Mutating a nanobody against a DUF952 domain-containing protein

Target, a DUF952 domain-containing protein from Anaerolineae: MNIYHIVTAGTWREALEYGTYNADTLKNEGFIHCCTLTQIAGVKEMWFKGISDLLQLEIDPQLLSSDLKYEDSHQTGELFPHIYGPLNLDAVIKVTVCE

Starting nanobody, numbered sequentially along the chain: EVQLVESGGGLVQAGDSLRLSCTASGRTVSRTFVAWFRQAPGKEREFVSVIFESLGFTDYADSVRGRFSISADSAKNTVYLQMNSLKPEDTAVYYCAVGPGSTPGPVTDESNYDHWGQGTQVTVSS

Predicted structure:
Amino acid sequence: MNIYHIVTAGTWREALEYGTYNADTLKNEGFIHCCTLTQIAGVKEMWFKGISDLLQLEIDPQLLSSDLKYEDSHQTGELFPHIYGPLNLDAVIKVTVCE
Amino acid sequence: EVQLVESGGGLVQAGDSLRLSCTASGRTVSRTFVAWFRQAPGKEREFVSVIFESLGFTDYADSVRGRFSISADSAKNTVYLQMNSLKPEDTAVYYCAVGPGSTPGPVTDESNYDHWGQGTQVTVSS
């Protein structure tokens, strides 16, 4: 099952220029926050409300170089995919503008 | 083995256009970084342009922005550099380089590219 990450267009441009995506949460929390297809709407509402210029990255977990773990870090009873390391750009198979 | 074959260089007048081609074997150009670098006599090699076609990414050095255009034809596994409004300052050997599907640092840094063509000479006379 593919996983998804929400990012601003500016941050994504910087990742492309750098050659690898290193979300700020890698330094602060140790992993990149991702979601499943059914989790996207809730994540946008909770964390990205009122933010324009959002992109949705579709990621093939079979192409990841970093470890992937499903965890409930917010005690919601729901597991979320977390990438423990940099996101290699060739694991991103589609980029779309968020509505 | 990854191999890059460059073509399209030559001698032209200032204001002319040229199109360089870089055809790859052993790596799919649309799914990685492919860049053009150039080296003028007595100077260090410098970044010109980069593409990651499947992600819709291109970038250019400021000195060529607006005059040069990078593109890819995935069916031919080929990257092009369209060079318009050429100036004598554009005179250099132009190199095509391909990187892995993710680089360990900035795409403008030549050390992040693991395979290189032999270069093609572009000479722009005034």

All structures and outcomes here come from computation, and none has been measured in an experiment.

1. The first mutant carries F57W, in CDR2 of the starting template, where F57 rests against target R13, L16 and E17. The thing to know about F57W is that it greatly weakens the predicted interaction, so the template stays. W57 keeps L16 and E17 but leaves R13, which also loses its salt bridge to binder D59 and its hydrogen bond to the binder's T58 backbone. The larger indole probably displaces this stretch of CDR2.

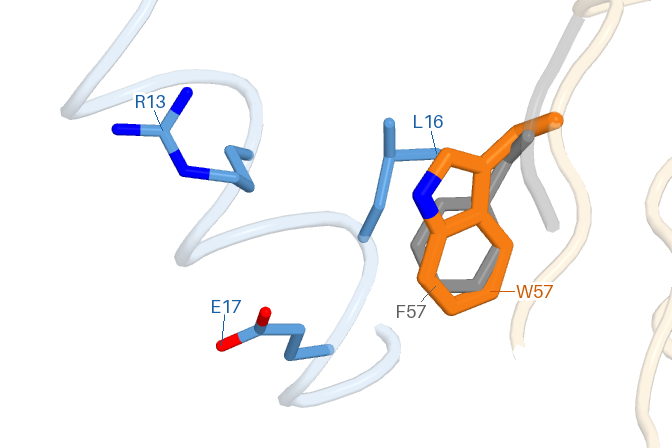
F57W beside target R13, L16 and E17, with the old side chain gray, the new one orange and target residues blue. The close-ups each come from a single predicted structure, whose polar contacts are dashed; the description keeps to bonds found in a majority of the models.

2. S102H changes a CDR3 serine that hydrogen-bonds to target T20 and the G19 backbone and lies against N88. Swap in S102H and the nanobody ends up a weaker predicted binder, so serine stays. Histidine keeps only the N88 contact. Its bulky ring may fit this polar spot poorly.

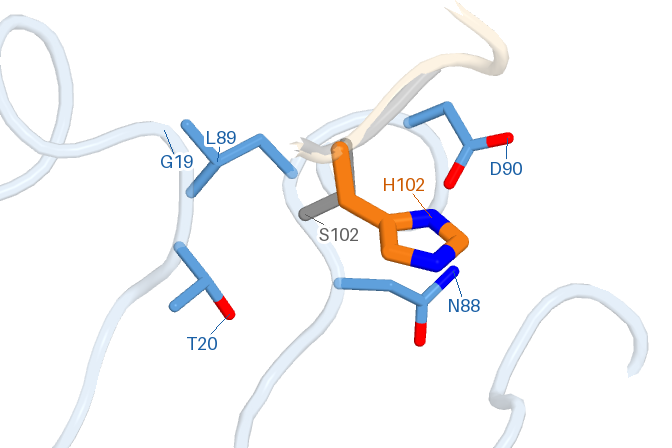
S102H with target G19, T20 and N88.

3. L55F+S102A alters the same serine along with CDR2's L55, which nestles among target W12, L16, L89 and V92. All told, this mutant is predicted to bind far more weakly and is dropped. It cannot be placed reliably on the target. Phenylalanine may crowd the hydrophobic patch and alanine lacks serine's hydroxyl, but the two effects cannot be separated.

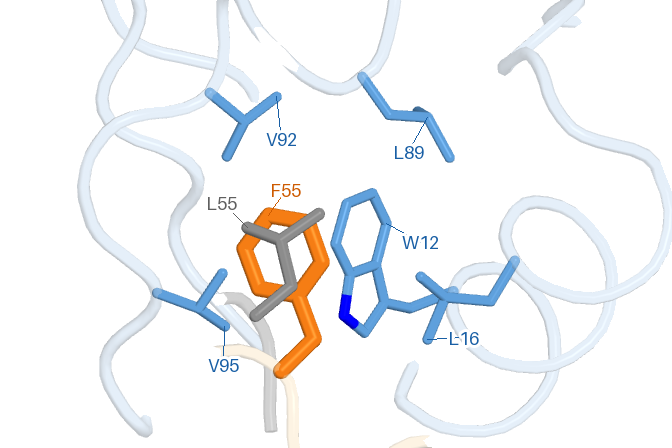
L55F with target W12, L16, L89 and V92.

4. F33L+F57V replaces two aromatic residues: CDR1's F33, against target G19 and L89, and F57, against target R13, L16 and E17. The thing to know about this pair is that it sharply weakens the modelled interaction, so both rings stay. No dependable bound arrangement emerges. The smaller side chains plausibly cover too little surface, though either could be responsible.

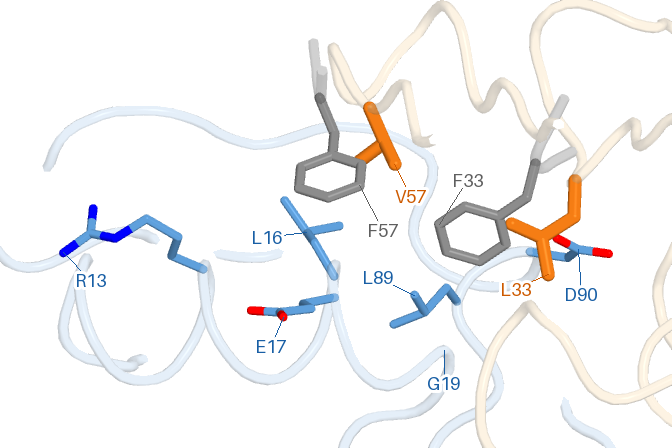
F33L+F57V with target R13, L16, E17, G19 and L89.

5. G99R+S102N changes two CDR3 residues: G99 has no steady target contact, while S102 hydrogen-bonds to target G19 and T20. Swap in both and the nanobody ends up a stronger predicted binder, becoming the new template. R99 only grazes target Y18 and G19, as N102 does T20, S65 and N88. Elsewhere, binder F33 gains contact with target L16, binder F52 with L89, and binder P104 with Y18. The benefit may come from the loops settling differently, and neither mutation can claim it alone.

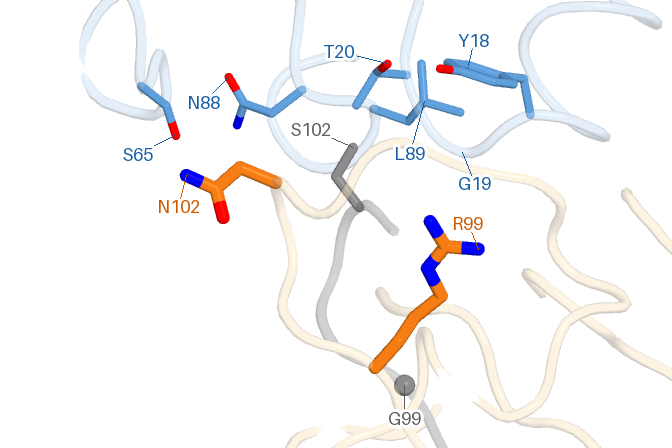
G99R+S102N with target Y18, G19, T20, S65 and N88.

6. F33I+N102F replaces F33, now against target L16, G19 and L89, and N102, in light contact with target T20, S65 and N88. All told, the mutant is computed to bind much more weakly and is set aside. I33 merely brushes G19, while F102 touches its neighbors as lightly as asparagine did. Losing the ring at 33 is a likely cause, although F102 may contribute.

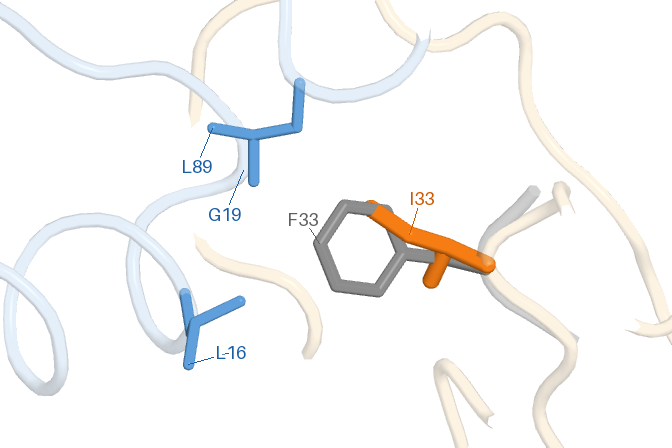
F33I with target L16, G19 and L89.

7. T108V changes a CDR3 threonine with no lasting target contact. The thing to know about T108V is that it leaves the predicted interaction about the same, and the template is kept. Valine makes no steady contact either, which probably explains why exchanging a hydroxyl for a methyl matters little.

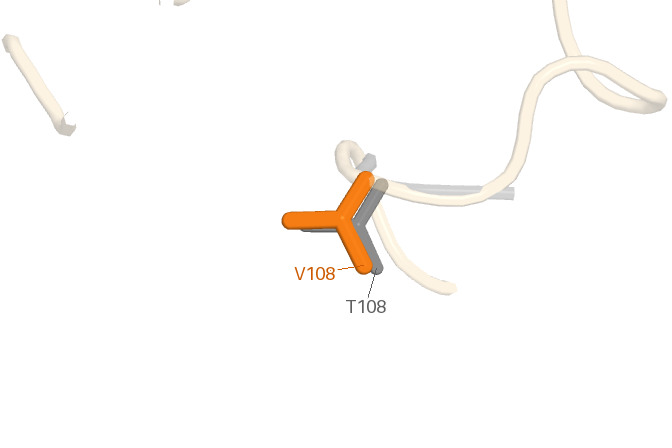
T108V, with no target residue near enough to draw.

8. L55I puts an isomer in place of the leucine among target W12, L16, L89 and V92. Swap in L55I and the nanobody ends up a far weaker predicted binder, so leucine stays. The mutant has no trustworthy placement on the target. Isoleucine is similarly hydrophobic but branches nearer the backbone, suggesting that shape matters at this position.

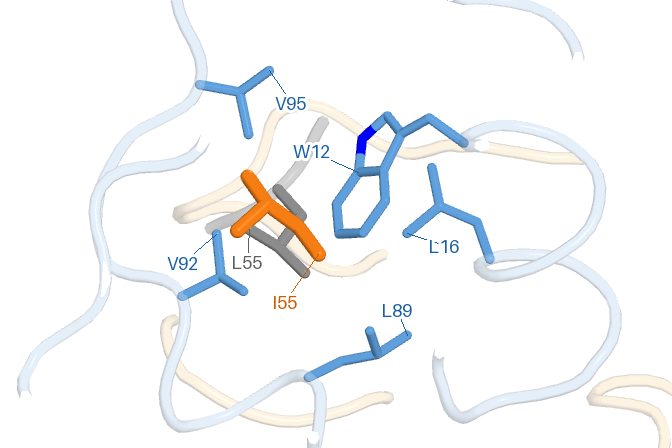
L55I with target W12, L16, L89 and V92.

9. T103H+V107T lies in CDR3. T103 skims target Y18, G19 and T20, while V107 leans on target E17 and shares a backbone hydrogen bond with it. All told, the mutant is predicted to bind more weakly and is not kept. H103 skims only G19 and T20, and T107 preserves both interactions with E17. These small differences do not explain the decline.

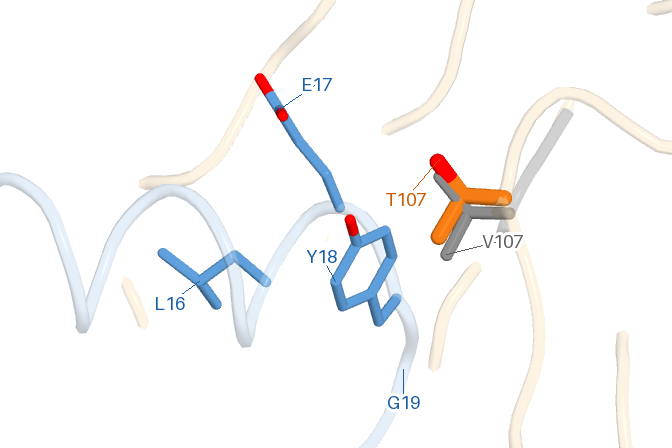
V107T with target L16, E17, Y18 and G19.

10. L55I+T58I changes the leucine in the target's W12, L16, L89 and V92 patch and a CDR2 threonine that grazes target R13. The thing to know about this pair is that it greatly weakens predicted binding, so the template stands. The bound arrangement is too uncertain to read. L55I did similar damage alone, leaving the effect of T58I unknown.

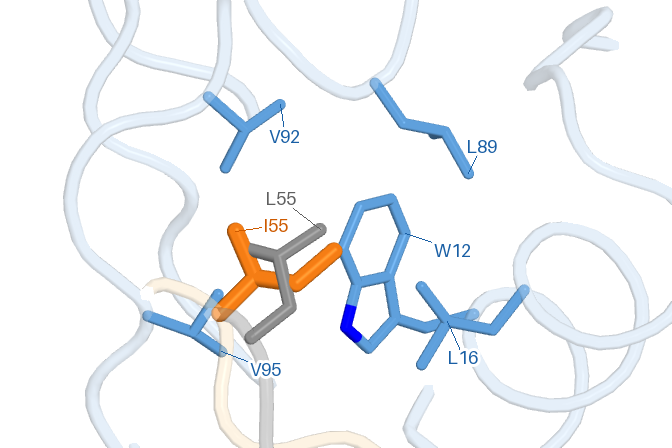
L55I amid target W12, L16, L89, V92 and V95.

11. G105S adds a side chain to a CDR3 glycine whose backbone hydrogen-bonds to that of target Y18. Swap in G105S and predicted binding ends up much weaker, so glycine stays. The bond survives and the binder's P104 backbone gains another to Y18, but binder F33 loses target L16. Glycine may allow a loop conformation that serine strains.

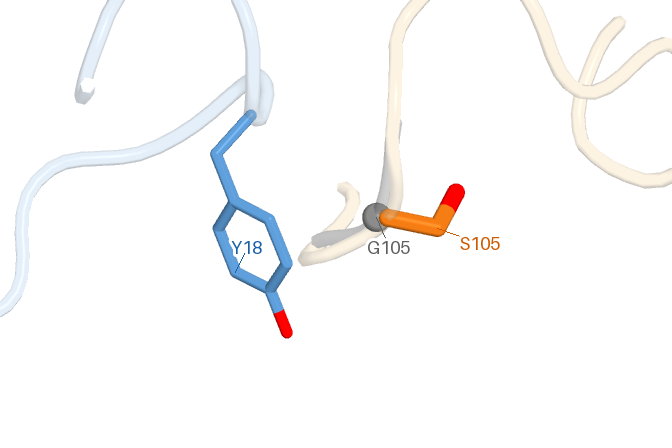
G105S with target Y18.

12. G101N replaces another CDR3 glycine, which in this template lightly touches target N88, L89 and D90. All told, the G101N mutant is predicted to bind more strongly and becomes the template. N101 lies against D90 and hydrogen-bonds to it. An amide can donate a hydrogen bond to a carboxylate, and this pairing probably accounts for the gain.

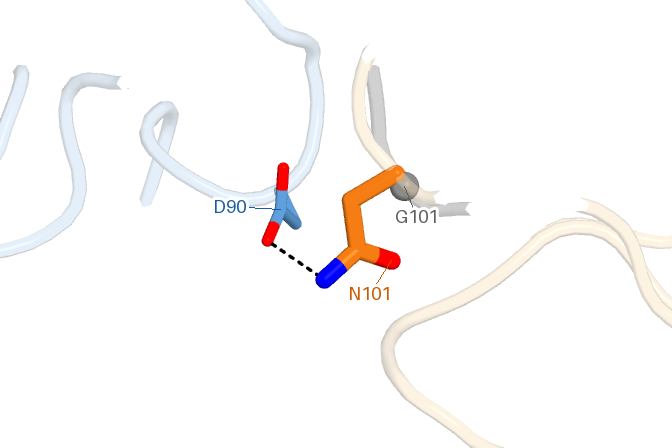
G101N with target D90.

13. R99L replaces the arginine that grazes target Y18 and G19. The thing to know about R99L is that it weakens the modelled interaction, so arginine stays. L99 has no steady target contact, though binder N102 gains a hydrogen bond to target S65. Arginine's reach, or its positive charge near an acidic target, may matter more than its light contacts suggest.

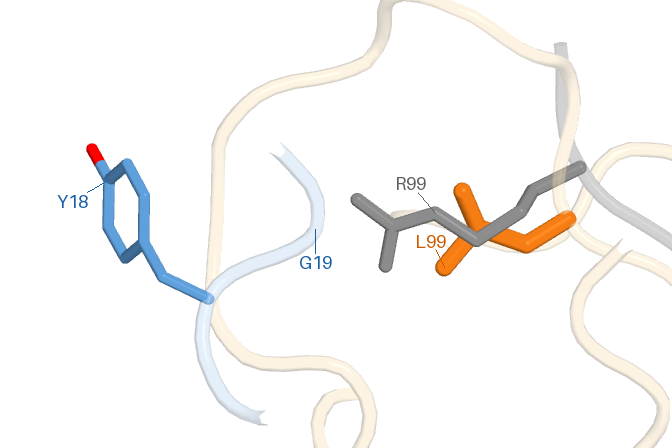
R99L with target Y18 and G19.

14. N101D+T103R changes the asparagine bonded to target D90 and the threonine skimming target Y18, G19 and T20. Swap in both and the nanobody ends up a weaker predicted binder, so neither is kept. D101 loses the hydrogen bond and puts a negative charge beside D90, while R103 retains the same faint contacts. Repulsion is a plausible cause, though N101D is not tested alone.

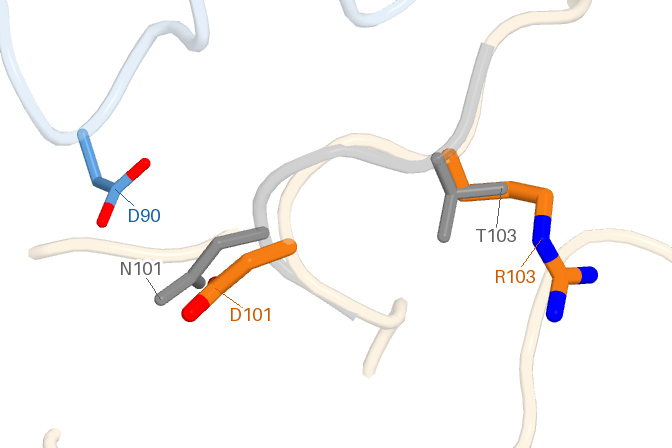
N101D+T103R with target D90.

15. R99N+G105S alters R99, lightly touching target Y18 and G19, and G105, backbone-bonded to Y18. All told, the mutant is computed to bind far more weakly and is discarded. S105 keeps the backbone bond, but N99 makes no steady contact and binder N101 loses its hydrogen bond to target D90. Earlier single mutations at both positions hurt, so both may contribute.

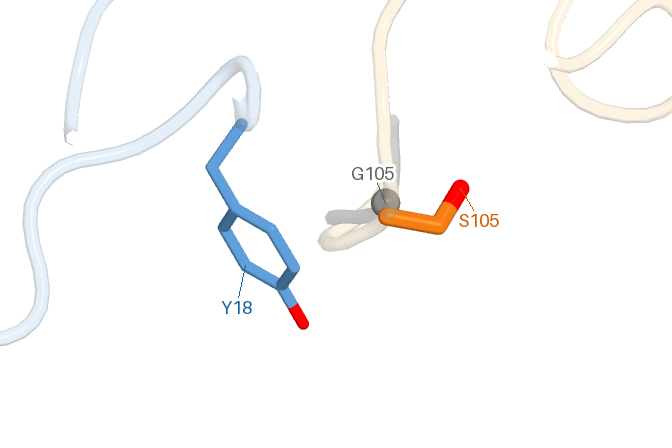
G105S beside target Y18.

16. P104G removes a CDR3 proline ring that rests on target Y18. The thing to know about P104G is that it strengthens the predicted interaction, and it joins the template. G104 only brushes target Y18 and T20, but binder R99 now hydrogen-bonds to the Y18 backbone. A more flexible loop may let the arginine reach this partner.

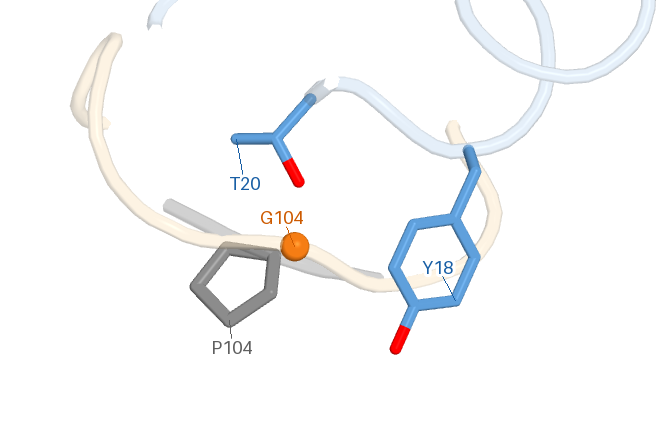
P104G with target Y18 and T20.

17. F52L+V107A shrinks CDR2's F52, now against target L89 and D90, and V107, which holds target E17 through packing and a backbone bond. Swap in both and predicted binding ends up far weaker, so the template stays. L52 keeps only L89, and A107 scarcely reaches E17. Binder F33, D59 and P106 also lose their interactions with target L16, R13 and Y18, respectively. One or both of the larger side chains probably help seat the wider interface.

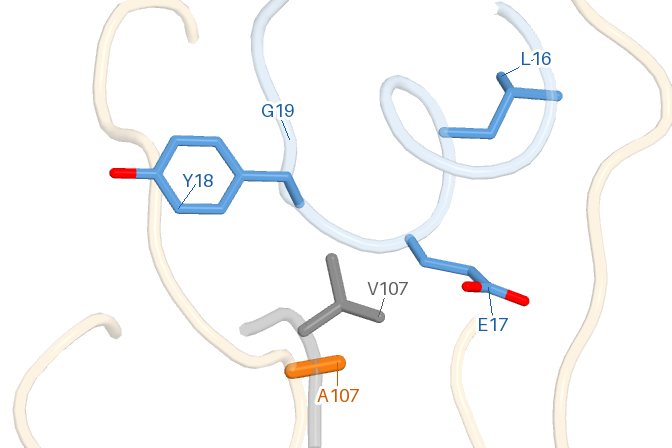
V107A with target L16, E17, Y18 and G19.

18. L55Y+D59I changes the leucine among target W12, L16, L89 and V92, and CDR2's D59, which forms a salt bridge with target R13 near the like-charged E17. All told, the mutant is predicted to bind much more weakly and is dropped. Y55 reaches target V95 and hydrogen-bonds to the L89 and V92 backbones, while I59 only grazes E17. The lost salt bridge, tyrosine's bulk or both may outweigh the added contacts.

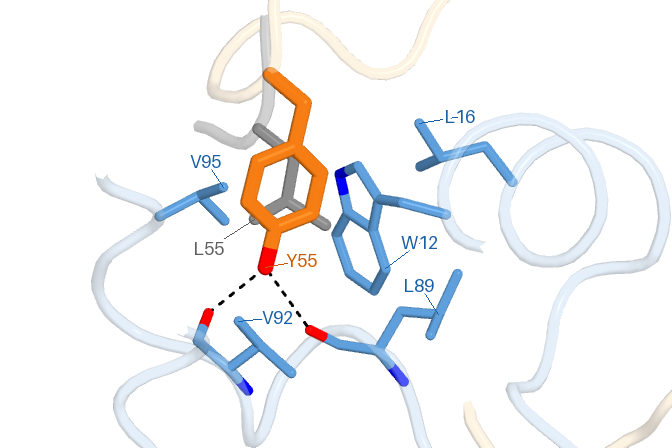
L55Y with target W12, L16, L89, V92 and V95.

19. R31V replaces a CDR1 arginine that hydrogen-bonds to the backbone of target D90. The thing to know about R31V is that it leaves predicted binding essentially unchanged, so the template keeps arginine. V31 loses the bond and just brushes D90. That bond may be worth little because water competes for it.

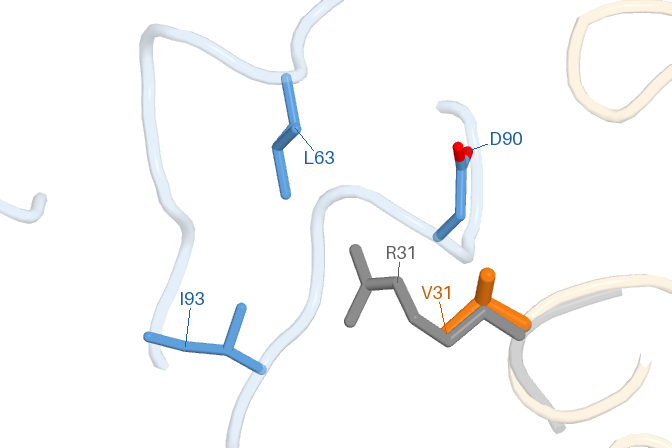
R31V with target L63, D90 and I93.

The best design carries G99R+G101N+S102N+P104G. It has a confidently modelled interface and is predicted to bind far more strongly than the starting nanobody.

Final sequence: EVQLVESGGGLVQAGDSLRLSCTASGRTVSRTFVAWFRQAPGKEREFVSVIFESLGFTDYADSVRGRFSISADSAKNTVYLQMNSLKPEDTAVYYCAVRPNNTGGPVTDESNYDHWGQGTQVTVSS

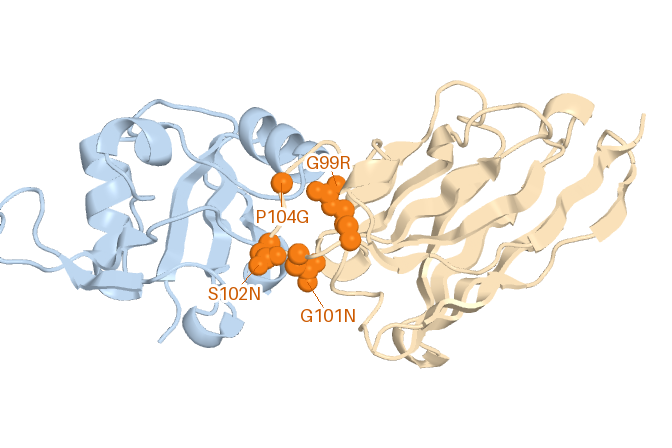
The final complex, with the target pale blue, the binder pale orange and side chains that differ from the start as orange spheres.

Against this target, the predictions favor a binder that fits closely over the hydrophobic patch formed by W12, L16, L89 and V92. On the binder, that means leucine at 55, flanked by phenylalanines at 33, 52 and 57, with D59 paired to target R13. Single mutations support L55 and F57, while the evidence for the others comes from contacts and double mutants.

In CDR3, the predictions favor a neutral hydrogen-bond donor at 101 facing target D90, a long, positive arginine at 99, and glycines at 104 and 105. Binder G105 and V107 pair their backbones with target Y18 and E17. N102 is carried forward without a separately established benefit, and positions 31 and 108 each tolerate valine.

The changes to avoid, as modelled, are isoleucine at 55, tryptophan at 57, histidine at 102, serine at 105 and a shorter side chain at 99. With less certainty, the same goes for aromatics at 55, trimming the phenylalanines or V107, breaking the salt bridge to target R13, and placing an acid beside target D90.